# Designing a minibinder for a DUF1798 family protein

A phenylalanine sits on a loop of the target, a DUF1798 family protein from Jeotgalibacillus, beside a helical surface that mixes greasy and charged side chains. A 66-residue minibinder meets this site with its first and third helices.

Target sequence: MKPDMILKQTNQLIDITKQADQEYNNRRETKDKGDFYTEVKPFANHAHSILAEWKDAASDYLINQPKKNIHQNQIAATAENIELIVVQCFFPETSYKRFKSYIQSSLYVLEQLSTILKGH

Starting binder: HSRRIELVREVLRKYLPEKEWPYYEPYIIELIEAFDDDDDDDDDDDDRDSKIVDKARVLAYRLSNQ

In silico complex, binder last:
Amino acid sequence: MKPDMILKQTNQLIDITKQADQEYNNRRETKDKGDFYTEVKPFANHAHSILAEWKDAASDYLINQPKKNIHQNQIAATAENIELIVVQCFFPETSYKRFKSYIQSSLYVLEQLSTILKGH
Amino acid sequence: HSRRIELVREVLRKYLPEKEWPYYEPYIIELIEAFDDDDDDDDDDDDRDSKIVDKARVLAYRLSNQ
């Protein structure tokens, strides 16, 4: 995959992570769970389709172009976190501390990768 | 433990068709075994229950796509 496409997908994942953060905040306020088939699945499926390509491509990029501040291990961990985030954000019962930790660590890696790919 | 297995079953019953239950049972056991092997969880049993429920919802999502 070309670096321009990895950058595009990285930015899409930033947007998805921010959308999930806002969804969680809204659900915490309203106390209403998301509908599993009309809300949870479409959002999670969209994220998963991007993650499936991005995970391998971003990892391969960092293996072939080593960087000081980011490592391919962080890509796999971020993909795993986002898979949790996009489901859990629809449930106000999700642990606040754990969810916000997943948001924070995911955005850190995604923003660092976006900056690296822009300077390419 | 059987209590955490029932928590996971309760979550899956909300979202997945009952007719496919024998198919889901091995995945429930796999989740519990992986969860019980994780020693870096919080000491509080209530927090561990919250964590397994969070994971069960993700499992329900994954199974709904099969």
């Amino acid at each position: 995959m070309k670096p321009d496409m990895i950058l595009k997908q990285t930015n899409q994942l930033i947007d998805i992570t921010k959308q999930a953060d806002q969804e969680y905040n809204n659900r915490r306020e309203t106390k209403d769970k998301g509908d599993f088939y009309t809300e949870v699945k479409p959002f999670a499926n969209h994220a998963h389709s991007i993650l499936a390509e991005w995970k391998d491509a971003a990892s391969d990029y960092l293996i072939n172009q080593p960087k000081k501040n980011i490592h391919q291990n962080q890509i796999a961990a971020t993909a795993e976190n986002i898979e949790l985030i996009v489901v859990q954000c629809f449930f106000p019962e999700t642990s606040y501390k754990r969810f916000k930790s997943y948001i924070q660590s995911s955005l850190y890696v995604l923003e660092q990768l976006s900056t690296i790919l822009k300077g390419h | 433990h059987s209590r955490r297995i029932e928590l996971v079953r309760e979550v899956l019953r909300k979202y997945l068709p009952e007719k496919e239950w024998p198919y889901y049972e091995p995945y429930i056991i796999e989740l519990i075994e992986a969860f019980d092997d994780d020693d870096d969880d919080d000491d509080d049993d209530d927090d561990r229950d919250s964590k397994i429920v969070d994971k069960a919802r993700v499992l329900a999502y994954r199974l709904s796509n099969q």

All structures and binding effects here are computed, not measured, and may be mistaken. Each trial makes its swaps in the binder and is compared with the baseline, the best design up to that point.

## The flanks of the site

Trial 1: What does K14P do in helix 1?

Result: Predicted binding is reduced. Binder Lys14 lies near the target's Lys33, a like charge, whereas proline makes no lasting contact. Proline's tendency to disrupt helices probably outweighs any relief from repulsion.

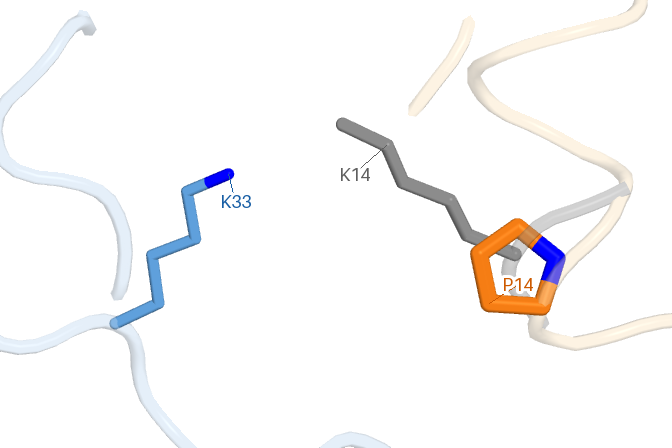
K14P and target Lys33, with the old side chain gray, the new one orange and the target blue. Here and below, any dashes link polar atoms that lie close in one sampled model; the description keeps to bonds found in a majority of the models.

Trial 2: How do L16F, in a loop, and K51Q, in helix 3, fare together?

Result: The pair is expected to hurt. Phe16 only grazes the target's Tyr37, as leucine does, and Gln51 rests against the target's Arg98, as lysine does. These contacts do not explain the loss.

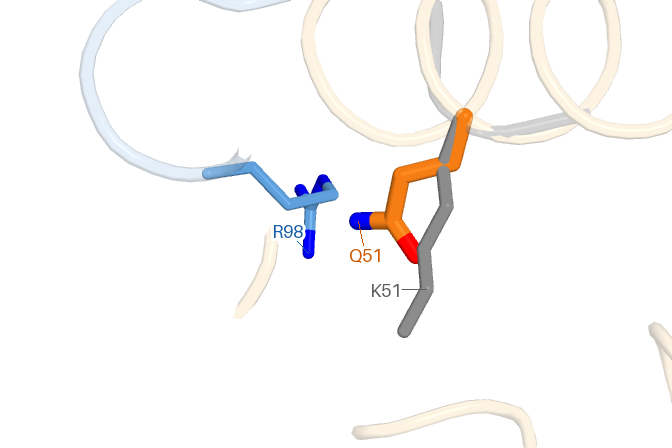
K51Q beside target Arg98.

## Along the binder's third helix

Trial 3: What follows from R57K with Y61W?

Result: The modelled interface improves, and both swaps enter the baseline. Lys57 keeps arginine's packing on the target's Phe91, escapes the like charge of Lys33 and forms a salt bridge with Glu93. Trp61, like tyrosine, lies against the target's Lys41, Ala44 and Val87 and hydrogen-bonds to Asn45. It gives up bonds to the target backbone but reaches His48, so the broader ring may fill this pocket better. This trial cannot separate the two effects.

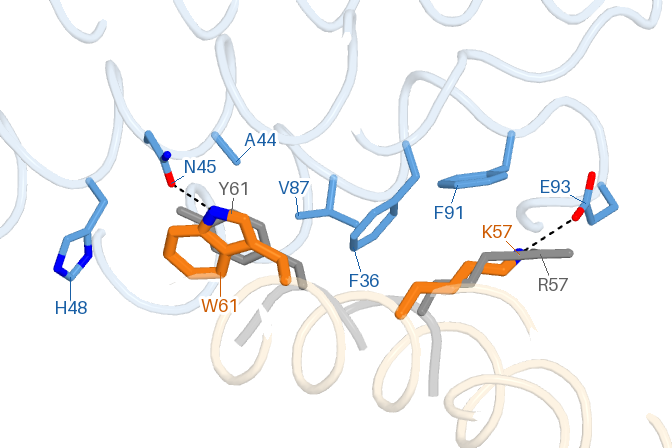
Y61W and R57K among target Phe36, Ala44, Asn45, His48, Val87, Phe91 and Glu93.

Trial 4: What happens with D54M?

Result: Predicted binding is reduced. Methionine keeps contact with the target's Gln88 and adds Glu93 and Thr94, but loses aspartate's salt bridge to Arg98. Charge pairing seems to be worth more here than extra packing.

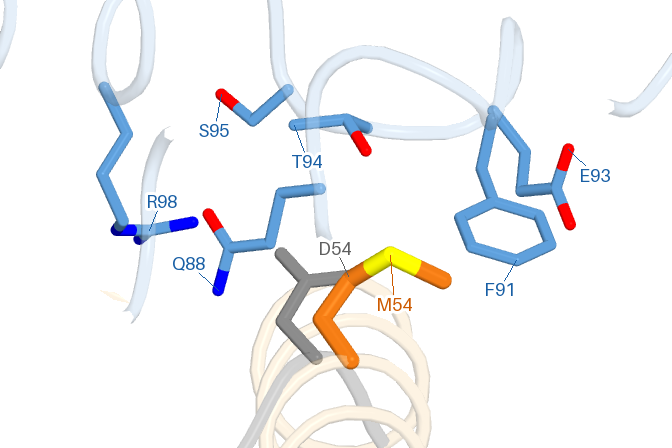
D54M with target Gln88, Phe91, Glu93, Thr94, Ser95 and Arg98.

Trial 5: What is the effect of K55A with S64N?

Result: The modelled interface deteriorates sharply. Position 55 shifts from brushing the target's Leu84 to brushing Gln88, and binder Asp54 gains contacts with Gln88 and Thr94. Asn64 still packs on the target's Phe36 and Lys41, but trades serine's backbone hydrogen bond to Lys41 for side-chain bonds to Tyr37 and Lys41. The larger residue may fit poorly, though neither swap is tested alone.

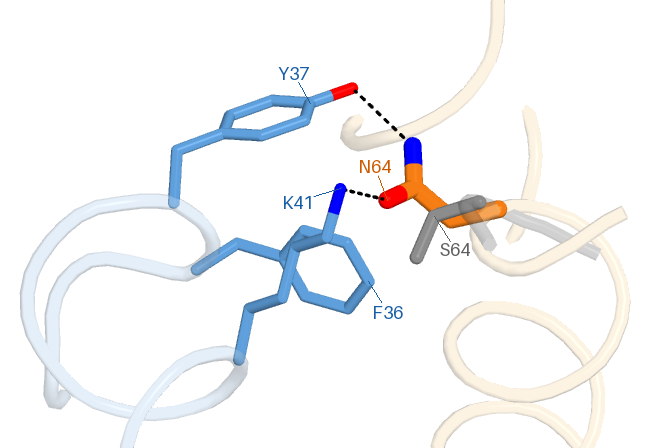
S64N beside target Phe36, Tyr37 and Lys41.

Trial 6: How does the design respond to E20K with D47E?

Result: Predicted binding is improved, and both swaps are kept. Loop position 20 has no stable target contact before or after, and Glu47 pairs with the target's Arg98 just as aspartate does. The contacts offer no clear reason for the gain.

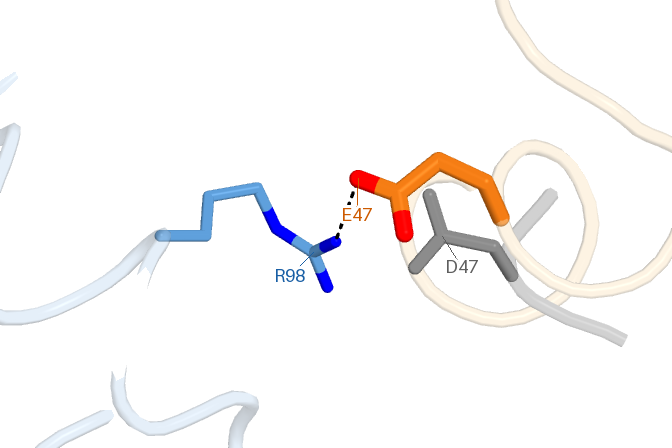
D47E beside target Arg98.

## The first helix and the target's aromatic residues

Trial 7: What does V8T do in helix 1?

Result: This swap is expected to hurt. Neither side chain holds a contact with the target. Elsewhere, binder Ser64 loses its packing on the target's Phe36, while Asp54 gains a backbone hydrogen bond to Gln88. A polar hydroxyl may unsettle the binder's own fold.

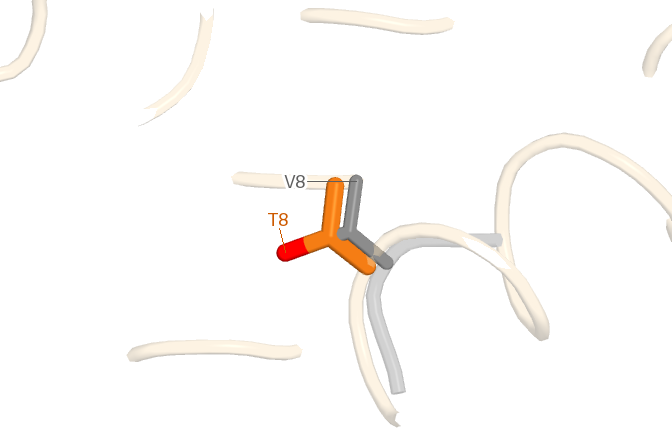
V8T, with no target residue near enough to draw.

Trial 8: And Y15Q, further along that helix?

Result: Predicted binding is greatly reduced. Binder Tyr15 packs against the target's Phe36 and Phe91. Glutamine retains Phe36 and the backbone hydrogen bond to Tyr37, but loses Phe91. A broad aromatic ring probably suits these phenylalanines much better than a slim, polar amide.

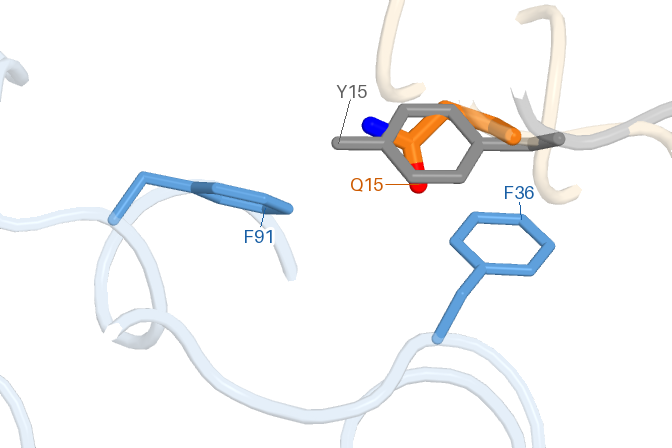
Y15Q with target Phe36 and Phe91.

Trial 9: What comes of K57S with A60M?

Result: The modelled interface deteriorates severely. Ser57 still touches the target's Phe91 but loses the salt bridge to Glu93. Met60 sits on Phe36, as alanine does, while binder Tyr15 loses its backbone bond to Tyr37 and now touches Gly34. The missing charge, crowding by methionine, or both could be responsible.

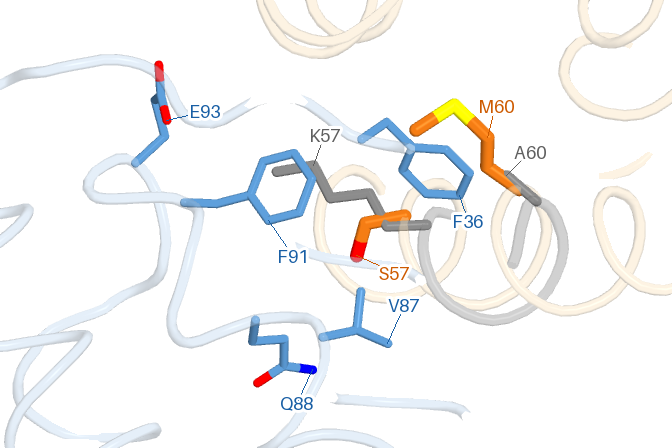
K57S and A60M with target Phe36, Val87, Gln88, Phe91 and Glu93.

## Salt bridges and the central pocket

Trial 10: What do E6R and K57R do together?

Result: Predicted binding is essentially unchanged, so the baseline stands. Position 6 stays clear of the target. Arg57 keeps lysine's contacts with the target's Phe91 and Glu93, though it also approaches the like-charged Lys33. Either long, basic residue appears to serve, which hints that Trp61 supplied the gain in trial 3.

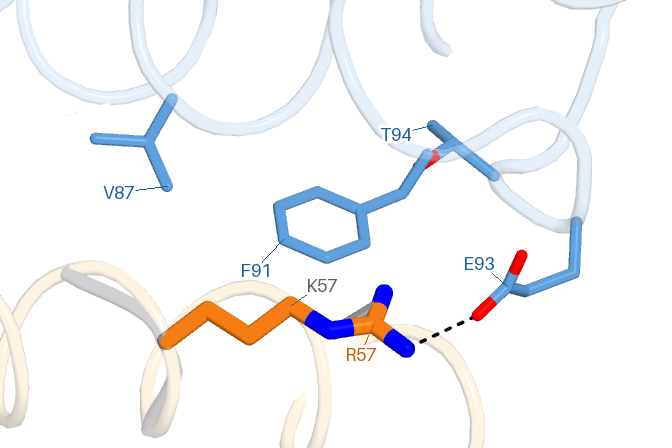
K57R with target Val87, Phe91, Glu93 and Thr94.

Trial 11: What happens when E47D restores the starting residue?

Result: The modelled interface holds about level, and Glu47 stays. Both acids form the salt bridge to the target's Arg98, so length seems unimportant. That points to E20K as the likelier contributor in trial 6, despite its lack of target contacts.

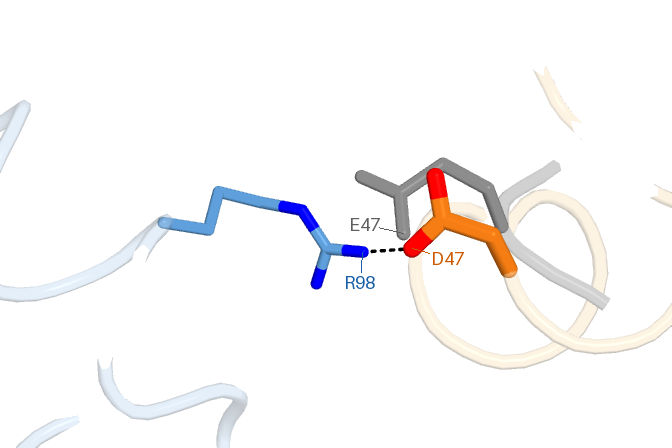
E47D beside target Arg98.

Trial 12: How does W61N fare?

Result: It is expected to hurt badly, and the variant can no longer be placed reliably on the target. Tryptophan spans the target's Lys41, Ala44, His48 and Val87 and bonds to Asn45. Asparagine can form hydrogen bonds too, but presumably lacks the nonpolar surface that tyrosine and tryptophan bring to this pocket.

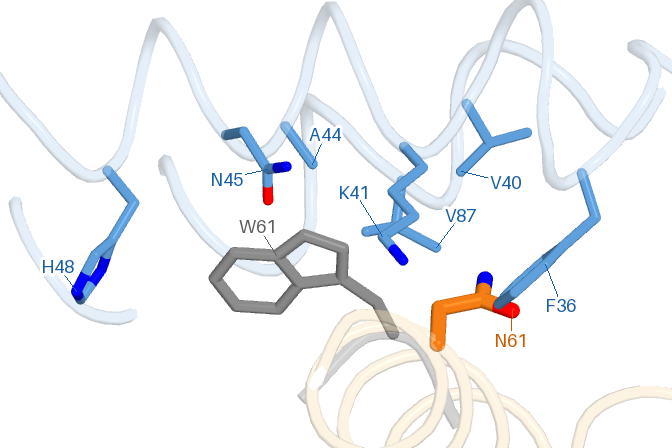
W61N, laid onto the baseline's pose, with target Phe36, Val40, Lys41, Ala44, Asn45, His48 and Val87.

## Around the rim

Trial 13: What does K55D do by itself?

Result: Predicted binding is improved, and Asp55 joins the baseline. Lys55 makes no persistent contact in this background, and aspartate only skims the target's Leu84 and Gln88. Its neighbor Asp54, however, gains a backbone hydrogen bond to Gln88, packing on Thr94 and a bond to the backbone of Ser95, while binder Ser50 loses a bond to Arg98. The benefit may be indirect, though some of these contacts also appear in variants that fare worse.

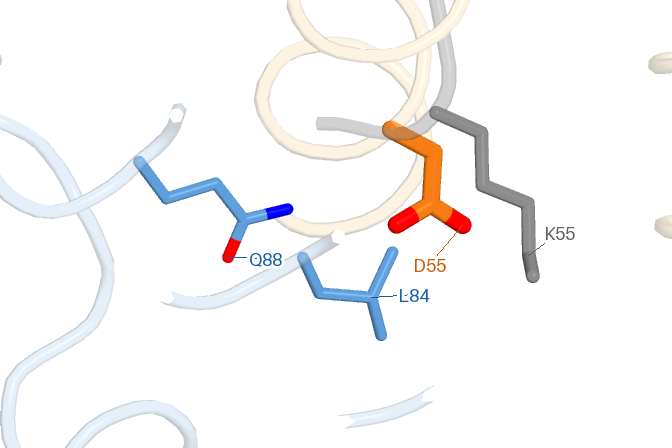
K55D beside target Leu84 and Gln88.

Trial 14: What is the effect of K14E with D39V?

Result: Predicted binding is about unchanged, and neither swap is kept. Glu14 turns the like-charge encounter with the target's Lys33 into a salt bridge. Loop position 39 remains out of contact, and binder Trp61 loses its packing on Phe36. The new bridge may be worth little, or its benefit may be offset.

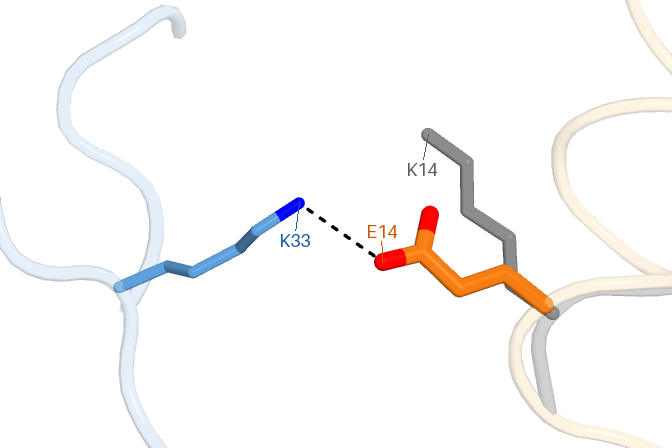
K14E beside target Lys33.

Trial 15: How does V8T behave on the updated baseline?

Result: The modelled interface deteriorates again. Position 8 still has no steady target contact, and no other contacts change, so an effect within the binder remains the plausible explanation.

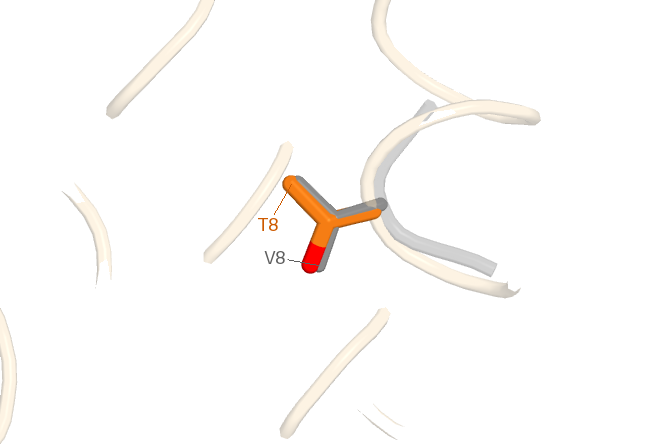
V8T, with no target residue close enough to show.

Trial 16: What follows from R62F with S64D?

Result: Predicted binding is drastically reduced, and no trustworthy pose emerges. In the baseline, Arg62 forms salt bridges with the target's Glu80 and Glu83, which phenylalanine cannot do. Ser64 nestles against Phe36 and hydrogen-bonds to Lys41, where aspartate may be too large or too costly to bury. Either swap could drive the loss.

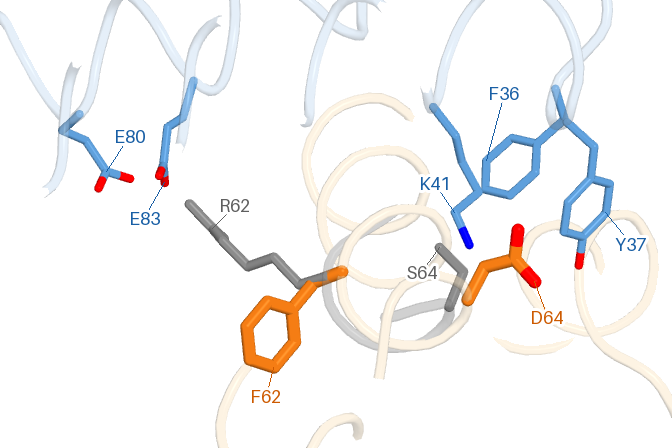
R62F and S64D, laid onto the baseline's pose, with target Phe36, Tyr37, Lys41, Glu80 and Glu83.

Trial 17: What does D55G do?

Result: The swap is expected to hurt. Glycine keeps a faint contact with the target's Gln88 but not Leu84, and binder Trp61 loses its packing on Phe36. Glycine's flexibility may loosen the helix that carries most of the interface.

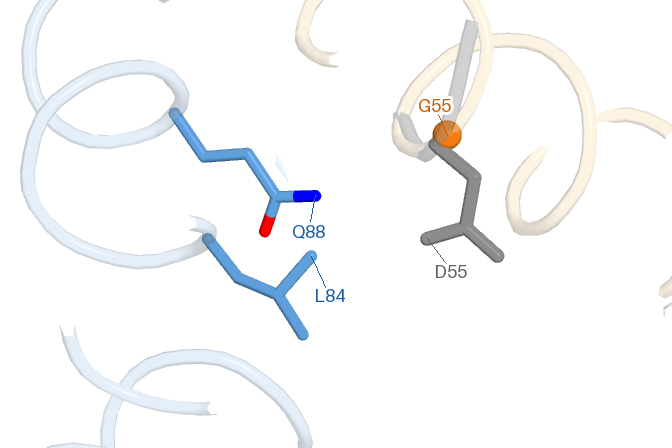
D55G beside target Leu84 and Gln88.

## The whole interface

The best design carries E20K, D47E, K55D, R57K and Y61W. Its predicted binding is greatly improved over the start, and its interface is modelled with confidence.

Final binder: HSRRIELVREVLRKYLPEKKWPYYEPYIIELIEAFDDDDDDDDDDDERDSKIVDDAKVLAWRLSNQ

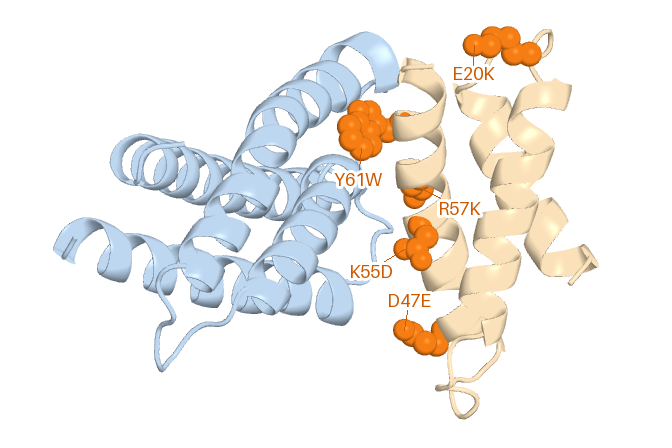
The final complex, with the target pale blue, the binder pale orange and side chains that differ from the start as orange spheres.

The predictions favor aromatic anchors: tryptophan at binder position 61, in the pocket lined by the target's Lys41, Ala44, His48 and Val87, and tyrosine at 15, against Phe36. Binder Val58 adds greasy packing on Leu84 and Val87.

Around these, the predictions favor complementary charges: aspartate at 54 and either acid at 47 for the target's Arg98, lysine or arginine at 57 for Glu93, and probably arginine at 62 for Glu80 and Glu83. Small residues at 60 and 64 look safest beside Phe36, though the evidence for 60, 62 and 64 comes only from paired swaps. At the rim, aspartate is preferred at 55.

The models argue against small polar replacements for the aromatic anchors, trading the charge at 54 for bulk, threonine in place of Val8, and helix-weakening residues such as proline at 14 or glycine at 55.